# A nanobody against a bacterial DUF1566 domain-containing protein

Target sequence: MKAKKIATLILTVSAVHAAAEHHQTAVADHRSAAWQIEAYSTAAPEFIGRSATIIGISGDVLREGSNGWICQSANPRPVPEAGWSSAHEAMAACHDGEGMKWMTGYMAGEKPQMTRDTFMWMLHGDMGEDNTKPAVFDKGDSTPGEWIESGPHLMLMPKDPASLAHFPTNFDTGAPYVMFSGTDYAHLMIPVTGYYQYQPESAPK

Starting nanobody: QLQLVESGGGLVQAGGSMRLSCAASRNTLGGKTGWHRQAPGKQRELVAKIVLVVTDEADSVKGRFTISRDNTKNTVYLQMNSLKVEDTAVYYCAADEPFRKNTYWGQGTQVTVSS

The two are predicted to dock like this:
């Protein structure tokens, strides 16, 4: 055995691992509860995520929370057979019950039936969207110049989308801006540190 | 051209249980997916629906039927418990692409509940 190669992995030991072998650690089971809890709970600051309810990709409650926050994958795209490759690819998000109403309406193509404004955290960002309209899942289908693959951010989901009409819509200044302006799904994007990591060309100069 | 294939139907005694499956040929189950049924001589009616993790079952089956989804298998399930003769129908799976762009229907599976 090439114990040195598997080296304990981290030292792993002892005792006691392949060419591609140096990079073939045990593949994490991204369908497991443990992986999903970590990936989704970290979509919000730790003081939120540590006590949030975690919902898995099959819809099961993986962990009951105590703080009224719910964290889950928000990616509408097909889930790969092996599960999401990362929290970023999962578009992991944390929100409350009002946020669930927003997401349910959004995914169904219906007007969200909110009773108040709420917020959603996405500290792993998203896989990209057309800033002007929902339901665009590939950059090639996006309005030219409107594609933004977001890094870490907070979002305000309004009860009344028109309440956001006075905010700017451009995403390249670093300031909060309205995504999907003029639609039932208008919401305020609030960039935080690392927002432009997936699309640095869109960062303010 | 999304294809939906229902399975799991058949004959069951009243009071029994049955699980229906709806397998999609590709993943568009991020939108609304649901089960409908059509009894002889009646109009097709919604039985249960799921959007994301939010489920809703019709009043006539609430507490007895449960819809669920496994996104990694592109499959939606209908668990039917405490079956009654009046649940006899052809059960259809329907799925919308996200944002209601298109609705696709399966060919249906027969559920027959005998007394």
């Amino acid at each position: 055995m090439k114990a040195k190669k598997i080296a304990t992995l981290i030292l792993t030991v002892s005792a006691v691992h392949a060419a591609a072998e140096h990079h073939q650690t045990a593949v994490a089971d991204h369908r497991s509860a443990a992986w999903q809890i970590e990936a989704y709970s970290t979509a919000a600051p730790e003081f939120i995520g540590r006590s949030a309810t975690i919902i898995g990709i099959s819809g099961d409650v993986l962990r009951e929370g105590s703080n009224g926050w719910i964290c889950q994958s928000a990616n509408p795209r097909p889930v790969p057979e092996a599960g999401w490759s990362s929290a970023h690819e999962a578009m992991a998000a944390c929100h409350d019950g009002e946020g669930m109403k927003w997401m349910t309406g959004y995914m169904a193509g219906e007007k969200p039936q909110m009773t108040r404004d709420t917020f959603m955290w996405m500290l792993h960002g998203d896989m990209g969207e057309d800033n002007t309209k929902p339901a665009v899942f590939d950059k090639g289908d996006s309005t030219p110049g409107e594609w933004i693959e977001s890094g870490p951010h907070l979002m305000l989901m309004p009860k009344d989308p028109a309440s956001l009409a006075h905010f700017p819509t451009n995403f390249d200044t670093g300031a909060p801006y309205v995504m999907f302006s003029g639609t039932d799904y208008a919401h305020l994007m609030i960039p935080v540190t690392g927002y432009y990591q997936y699309q640095p060309e869109s960062a303010p100069k | 051209q999304l294809q939906l294939v229902e399975s799991g139907g058949g004959l069951v005694q009243a009071g029994g249980s049955m699980r229906l499956s709806c397998a999609a040929s590709r993943n568009t189950l991020g939108g609304k997916t649901g089960w409908h049924r059509q009894a002889p001589g009646k109009q097709r009616e919604l039985v249960a629906k799921i959007v994301l993790v939010v489920t809703d079952e019709a009043d006539s089956v609430k507490g007895r039927f449960t819809i669920s989804r496994d996104n990694t298998k592109n499959t939606v399930y209908l668990q039917m418990n405490s079956l009654k003769v009046e649940d006899t129908a052809v059960y259809y799976c329907a799925a919308d692409e996200p944002f209601r762009k298109n609705t696709y229907w399966g060919q249906g599976t027969q559920v027959t509940v005998s007394s």

All structures here are computational predictions, and all outcomes come from scoring their interfaces rather than from measurement.

## CDR2 and the target helix

The first mutant, Leu52Val, is about level by the score with the starting nanobody, which remains the template, the best design so far. Leu52 in CDR2 rests against the target's helical residues Met103 and Met107. The shorter valine reaches only Met107, and the binder's Arg100 stops packing against target Glu110. A smaller hydrophobic side chain appears adequate here.

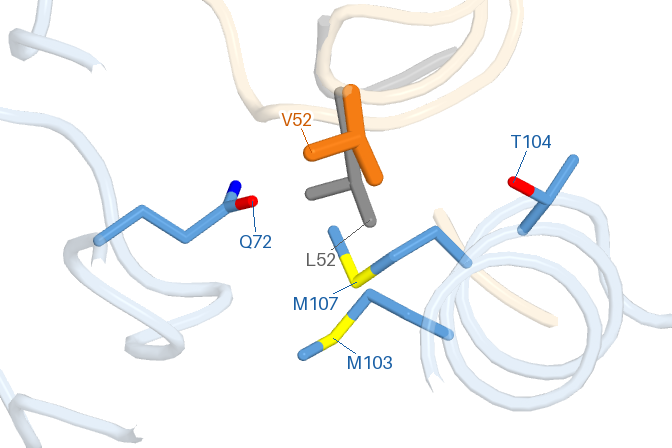
Leu52Val beside target Met103 and Met107, with the old side chain gray, the new one orange and target residues blue. Dashes in these pictures mark polar contacts in a single prediction; the discussion ignores those that don't recur across predictions.

Leu52Asp is inferior by the score and is dropped. It yields no reliable pose, so its contacts are unknown, but a carboxylate would plausibly be costly to bury against the two target methionines that leucine covers.

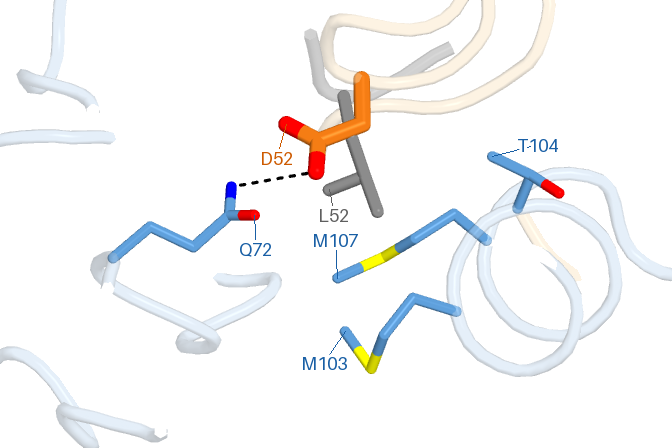
Leu52Asp with target Gln72, Met103, Thr104 and Met107.

## CDR3 and CDR1 around the end of the helix

Phe99Gln, in CDR3, is superior by the score and becomes the template. Phenylalanine lies against target Tyr106, Gly109, Pro134 and Ala135. Glutamine keeps all but Gly109, adds Tyr185 and hydrogen-bonds to the backbone of Tyr106, while its own backbone bonds to that of target Met107. An amide may suit this partly polar site better than a ring, even though the binder's Val53 and Thr72 lose some packing.

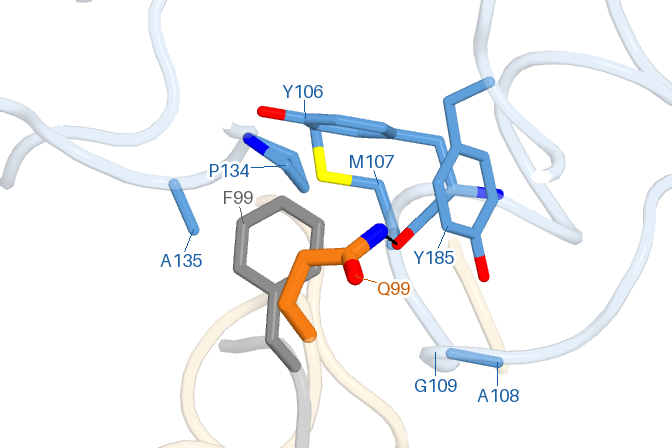
Phe99Gln among target Tyr106, Met107, Pro134, Ala135 and Tyr185.

Gly30Asp + Val51Ile + Val54Ile + Pro98Asn scores as far inferior and is discarded. Asp30 in CDR1 meets target Pro78. In CDR2, Ile51 trades target Ala108 for Met107, and Ile54 gains packing against target Met100 and Thr104. Asn98 in CDR3 keeps target Phe137 but loses Met107. Polar groups beside nonpolar surfaces may be costly, but no single mutation can be blamed.

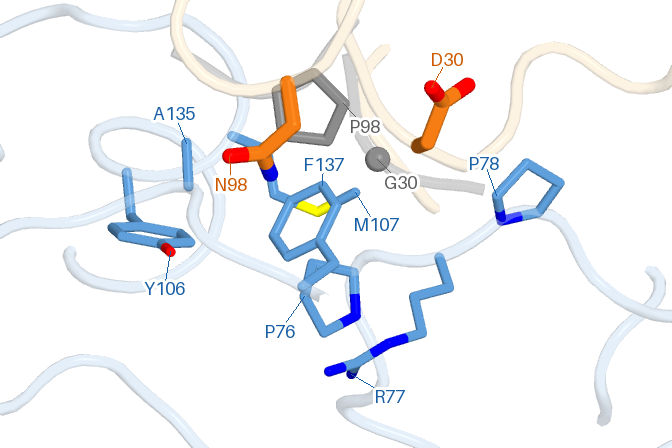
Pro98Asn and Gly30Asp with target Pro78, Met107 and Phe137.

Gly30Leu + Val51Phe + Glu97Phe + Gln99Met is also far inferior, and no dependable pose emerges. In the template, which stands, Gly30 and Glu97 only graze target Met107, and Val51 sits against target Thr104 and Ala108. Added bulk or the loss of the binder's Gln99 amide could be responsible.

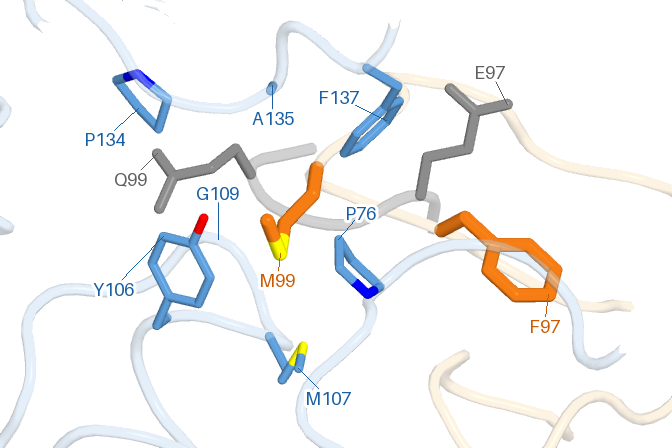
Gln99Met and Glu97Phe with target Tyr106, Met107 and Phe137.

With Gly31Leu in CDR1, the design is far inferior by the score, so glycine stays. Glycine brushes target Met107, whereas leucine finds no stable partner and the pose shifts. The binder's Val51 loses target Ala108, and its Gln99 loses both packing against target Tyr106 and the backbone bond to Met107. This pose seems to leave little room for the side chain.

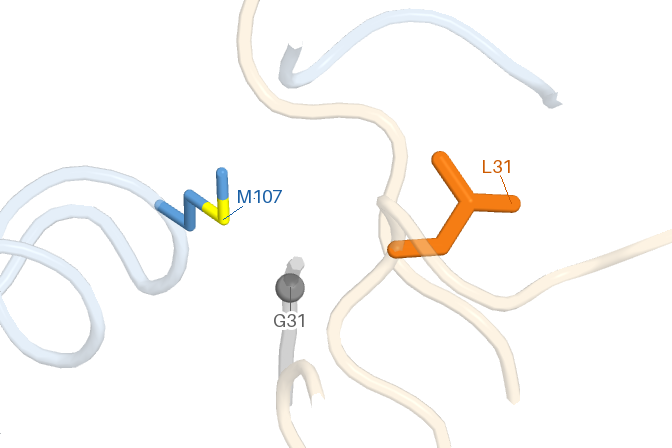
Gly31Leu beside target Met107.

Leu29Lys leaves the score essentially unchanged and is not adopted. This CDR1 side chain moves from target Val79 to Pro76 in the same loop. Lysine's long hydrocarbon stem may replace one modest nonpolar contact with another.

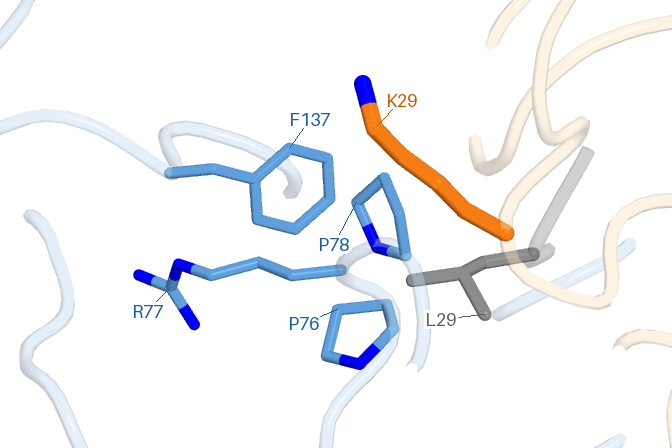
Leu29Lys near target Pro76 and Pro78, with the old binder overlaid on the new pose.

## CDR3 between the target's Glu110 and Phe137

Arg100Trp is inferior to the template and is set aside. Arginine forms a salt bridge with target Glu110 and a hydrogen bond to the backbone of Ala108. Tryptophan gives up both, bonding instead to the target's Tyr106 backbone and settling among Tyr106, Gly109, Pro134, Ala135 and Tyr185. The binder's Gln99 loses contacts there, so the indole apparently competes with its neighbor while sacrificing a charge pair.

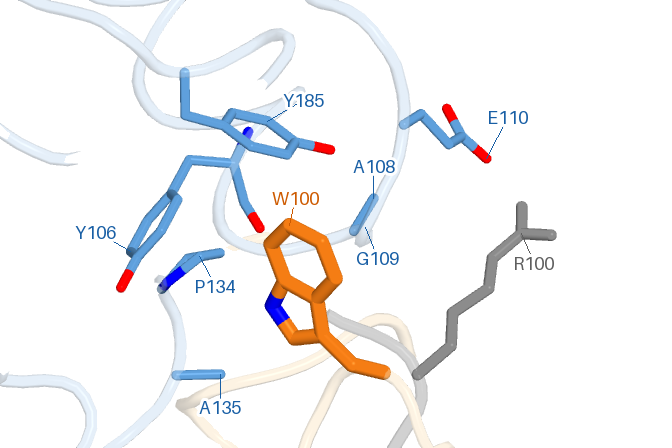
Arg100Trp with target Tyr106, Ala108, Glu110 and Pro134.

By the score, Gln99Asn is on a par with the template, which keeps glutamine. The shorter amide touches target Phe137 in place of glutamine's hydrogen bonds and packing around target Tyr106. The contacts do not explain the tie, which cautions against treating those bonds as essential.

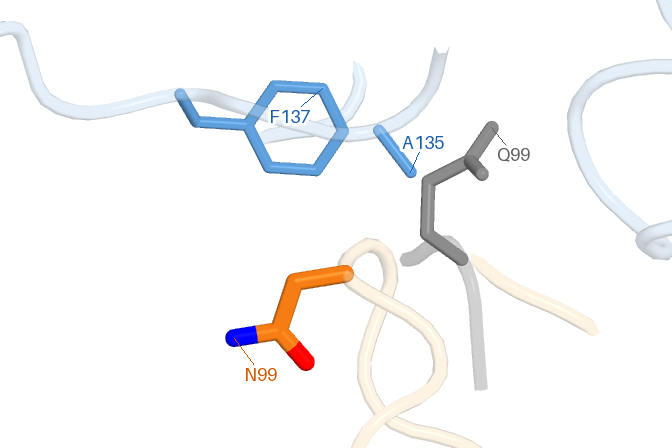
Gln99Asn near target Ala135 and Phe137, with the old binder overlaid on the new pose.

Lys101Arg proves superior and is carried forward. Lysine touches target Ala135 and hydrogen-bonds to its backbone. Arginine loses that bond but spans both Ala135 and Phe137. Its flat guanidinium group may suit the aromatic surface while preserving the positive charge.

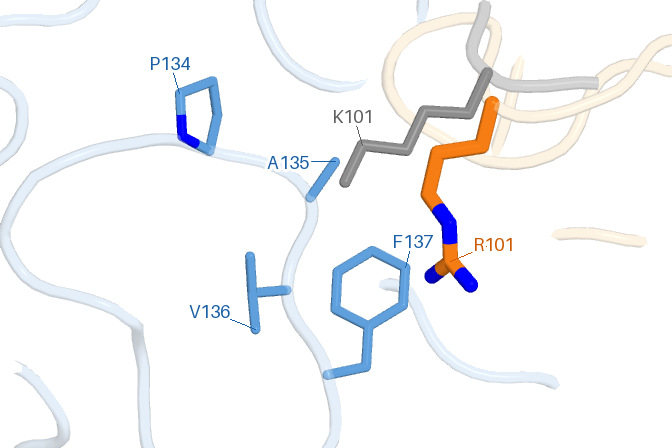
Lys101Arg beside target Ala135 and Phe137.

Gly31Tyr + Val54Ser + Gln99Leu + Arg100Gly gives an inferior score and is not kept. Tyr31 merely grazes target Pro78, and Ser54 gives up packing against target Met100 and Thr104. Leu99 retains the backbone bond to target Met107 but cannot make glutamine's side-chain bond, and Gly100 forfeits the salt bridge to target Glu110. Together these losses probably outweigh new CDR1 contacts with target Ile57 and Gly59.

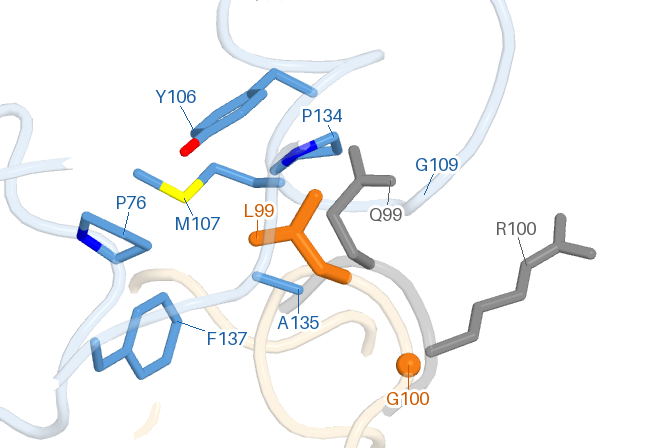
Gln99Leu and Arg100Gly with target Tyr106, Met107, Pro134 and Phe137.

## CDR1, CDR2 and the surface around target Ile57 and Ser73

Gly30Tyr is inferior by the score, leaving the template as it is. Where glycine skims target Pro76 and Met107, tyrosine presses against Ser73 and Met107 and hydrogen-bonds to the Ser73 backbone. However, the binder's Lys32 and Val51 lose target Ala108, and its Leu52 loses Met107. In this template, the ring's gains seem to come at the expense of helix packing.

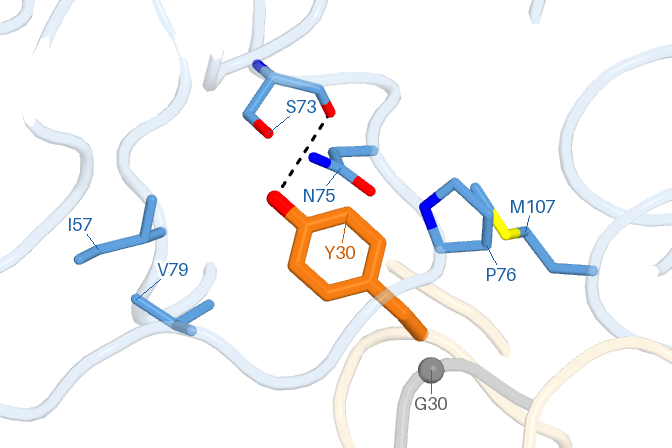
Gly30Tyr with target Ser73, Pro76 and Met107.

Leu29Phe + Gly30Tyr + Gly31Tyr + Pro98Ala is superior and takes over as the template. Leu29 has no consistent contact by this stage, whereas Phe29 lies across target Ile55, Ser58 and Gly59. Tyr30 meets target Ile57, Ser73 and Met107, again bonding to the Ser73 backbone, and Tyr31 just reaches target Pro78. Ala98 keeps target Pro76 and exchanges Phe137 for Met107.

The binder's Asn27 also gains a bond to the target's Ser58 backbone, although CDR2 loses some helix contacts. Since Gly30Tyr alone is inferior, the benefit depends on one or more of its companions, perhaps through a better fit of CDR1 as a whole.

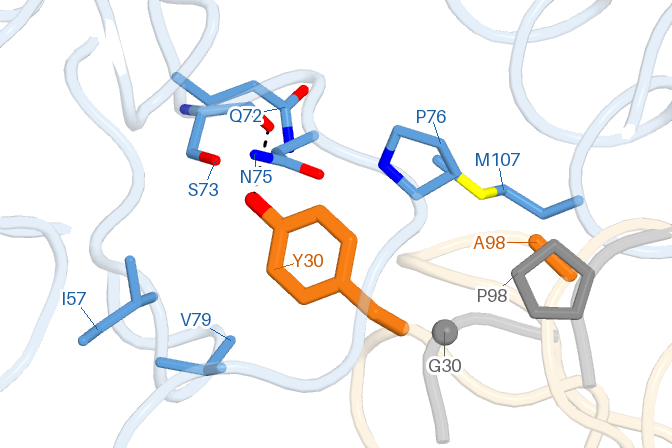
Gly30Tyr and Pro98Ala with target Ile57, Ser73, Pro76 and Met107.

Tyr30Leu + Lys49Arg + Val51Tyr + Leu52Tyr comes out far inferior and is rejected, with no trustworthy pose. It removes the hydroxyl available to target Ser73, alters a lysine paired with target Glu110, and puts two rings where CDR2 meets target Met100, Met103 and Thr104. Crowding at the helix is one possible cause.

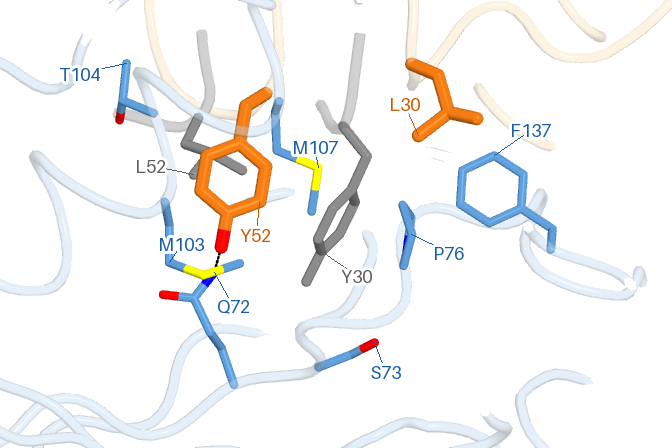
Leu52Tyr and Tyr30Leu with target Ser73, Met103, Thr104 and Met107.

## The binder's basic side chains

The reversion Arg101Lys scores about the same as the template, so arginine stays. Lysine now reaches both target Ala135 and Phe137 and bonds to the Ala135 backbone. Arginine's earlier advantage may vanish because either residue can touch the ring in this setting.

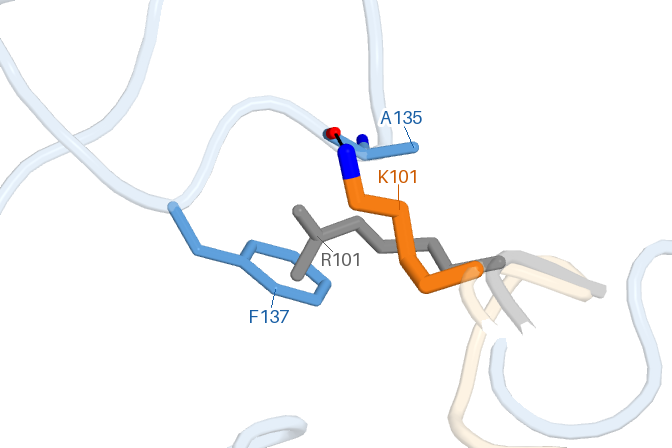
Arg101Lys beside target Ala135 and Phe137.

Arg100Pro is inferior by the score and is passed over. Proline makes no lasting contact, losing the salt bridge to target Glu110 and the bond to the Ala108 backbone. The binder's Ala98 loses its packing, and its Gln99 finds new neighbors but no longer bonds to target Tyr106. Besides removing a charge, proline probably reshapes CDR3.

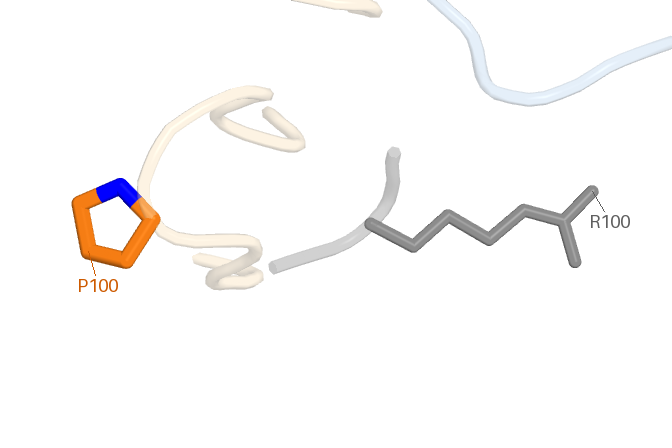
Arg100Pro, with the old binder overlaid on the new pose and no target residue near enough to draw.

Lys32Val, in CDR1, earns a superior score and joins the template. Lysine touches target Ala108 and pairs with Glu110, whereas valine covers Met107 and Ala108. The binder's Val51 and Leu52 regain target Met107 as its Tyr30 releases it. A compact nonpolar residue may seat the helix better, and the lost salt bridge may be dispensable because the binder's Lys49 and Arg100 still pair with target Glu110.

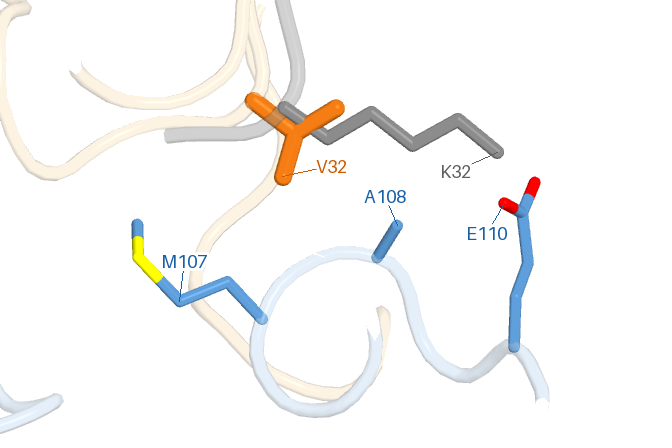
Lys32Val with target Met107, Ala108 and Glu110.

## CDR1 at the target's Ile55 to Gly59 segment

Phe29Asp is far inferior by the score, and phenylalanine is retained. The ring covers target Ile55, Ser58 and Gly59, while aspartate touches Ile57 and Ser58. Despite some new packing elsewhere, the binder's Asn27 and Tyr30 lose their hydrogen bonds to target Ser58 and Gln72, respectively. An unpaired charge on this uncharged patch likely unsettles the rest of CDR1.

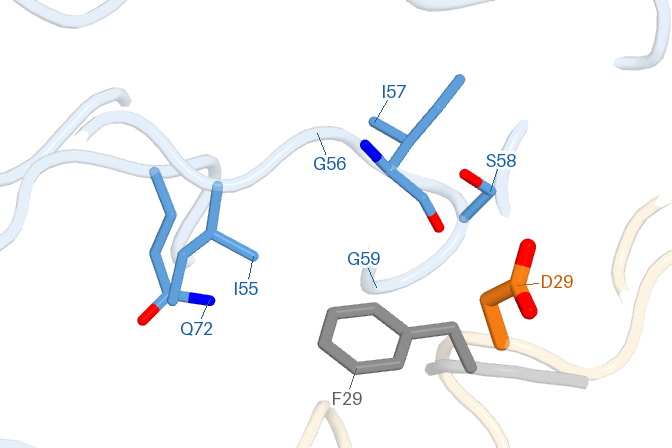
Phe29Asp with target Ile55, Ile57, Ser58 and Gly59.

## The interface as a whole

The best design carries Leu29Phe + Gly30Tyr + Gly31Tyr + Lys32Val + Pro98Ala + Phe99Gln + Lys101Arg. It is far superior to the start by the score, and its interface is predicted with confidence.

Final nanobody: QLQLVESGGGLVQAGGSMRLSCAASRNTFYYVTGWHRQAPGKQRELVAKIVLVVTDEADSVKGRFTISRDNTKNTVYLQMNSLKVEDTAVYYCAADEAQRRNTYWGQGTQVTVSS

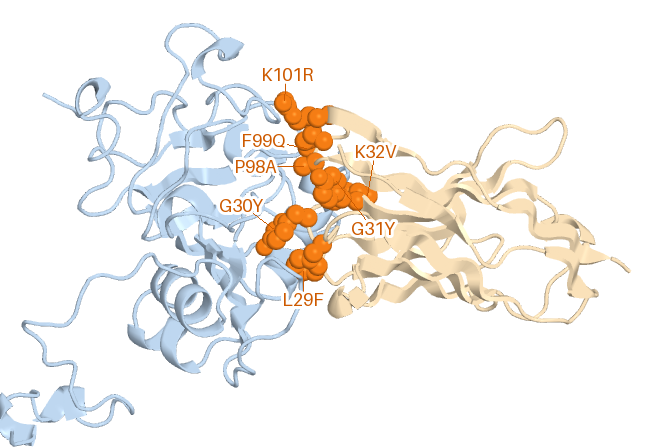
The final complex, with the target pale blue, the binder pale orange and side chains that differ from the start as orange spheres.

The predictions favor aliphatic side chains at binder positions 32, 51 and 52, against the target helix from Met100 to Ala108. In CDR1 they favor phenylalanine at 29 over target Ile55 and the adjoining loop, with Tyr30 bonding to target Gln72 and Ser73, though that tyrosine is favored only alongside other mutations. In CDR3 they favor an amide at 99, arginine at 100 to join the binder's Lys49 at target Glu110, and a long basic residue at 101 that reaches target Phe137.

They disfavor aspartate at binder positions 29 and 52, replacement of Arg100, and a bulky residue introduced alone at 30 or 31. Enlarging Val51 is also suspect, although that evidence comes only from combined mutations.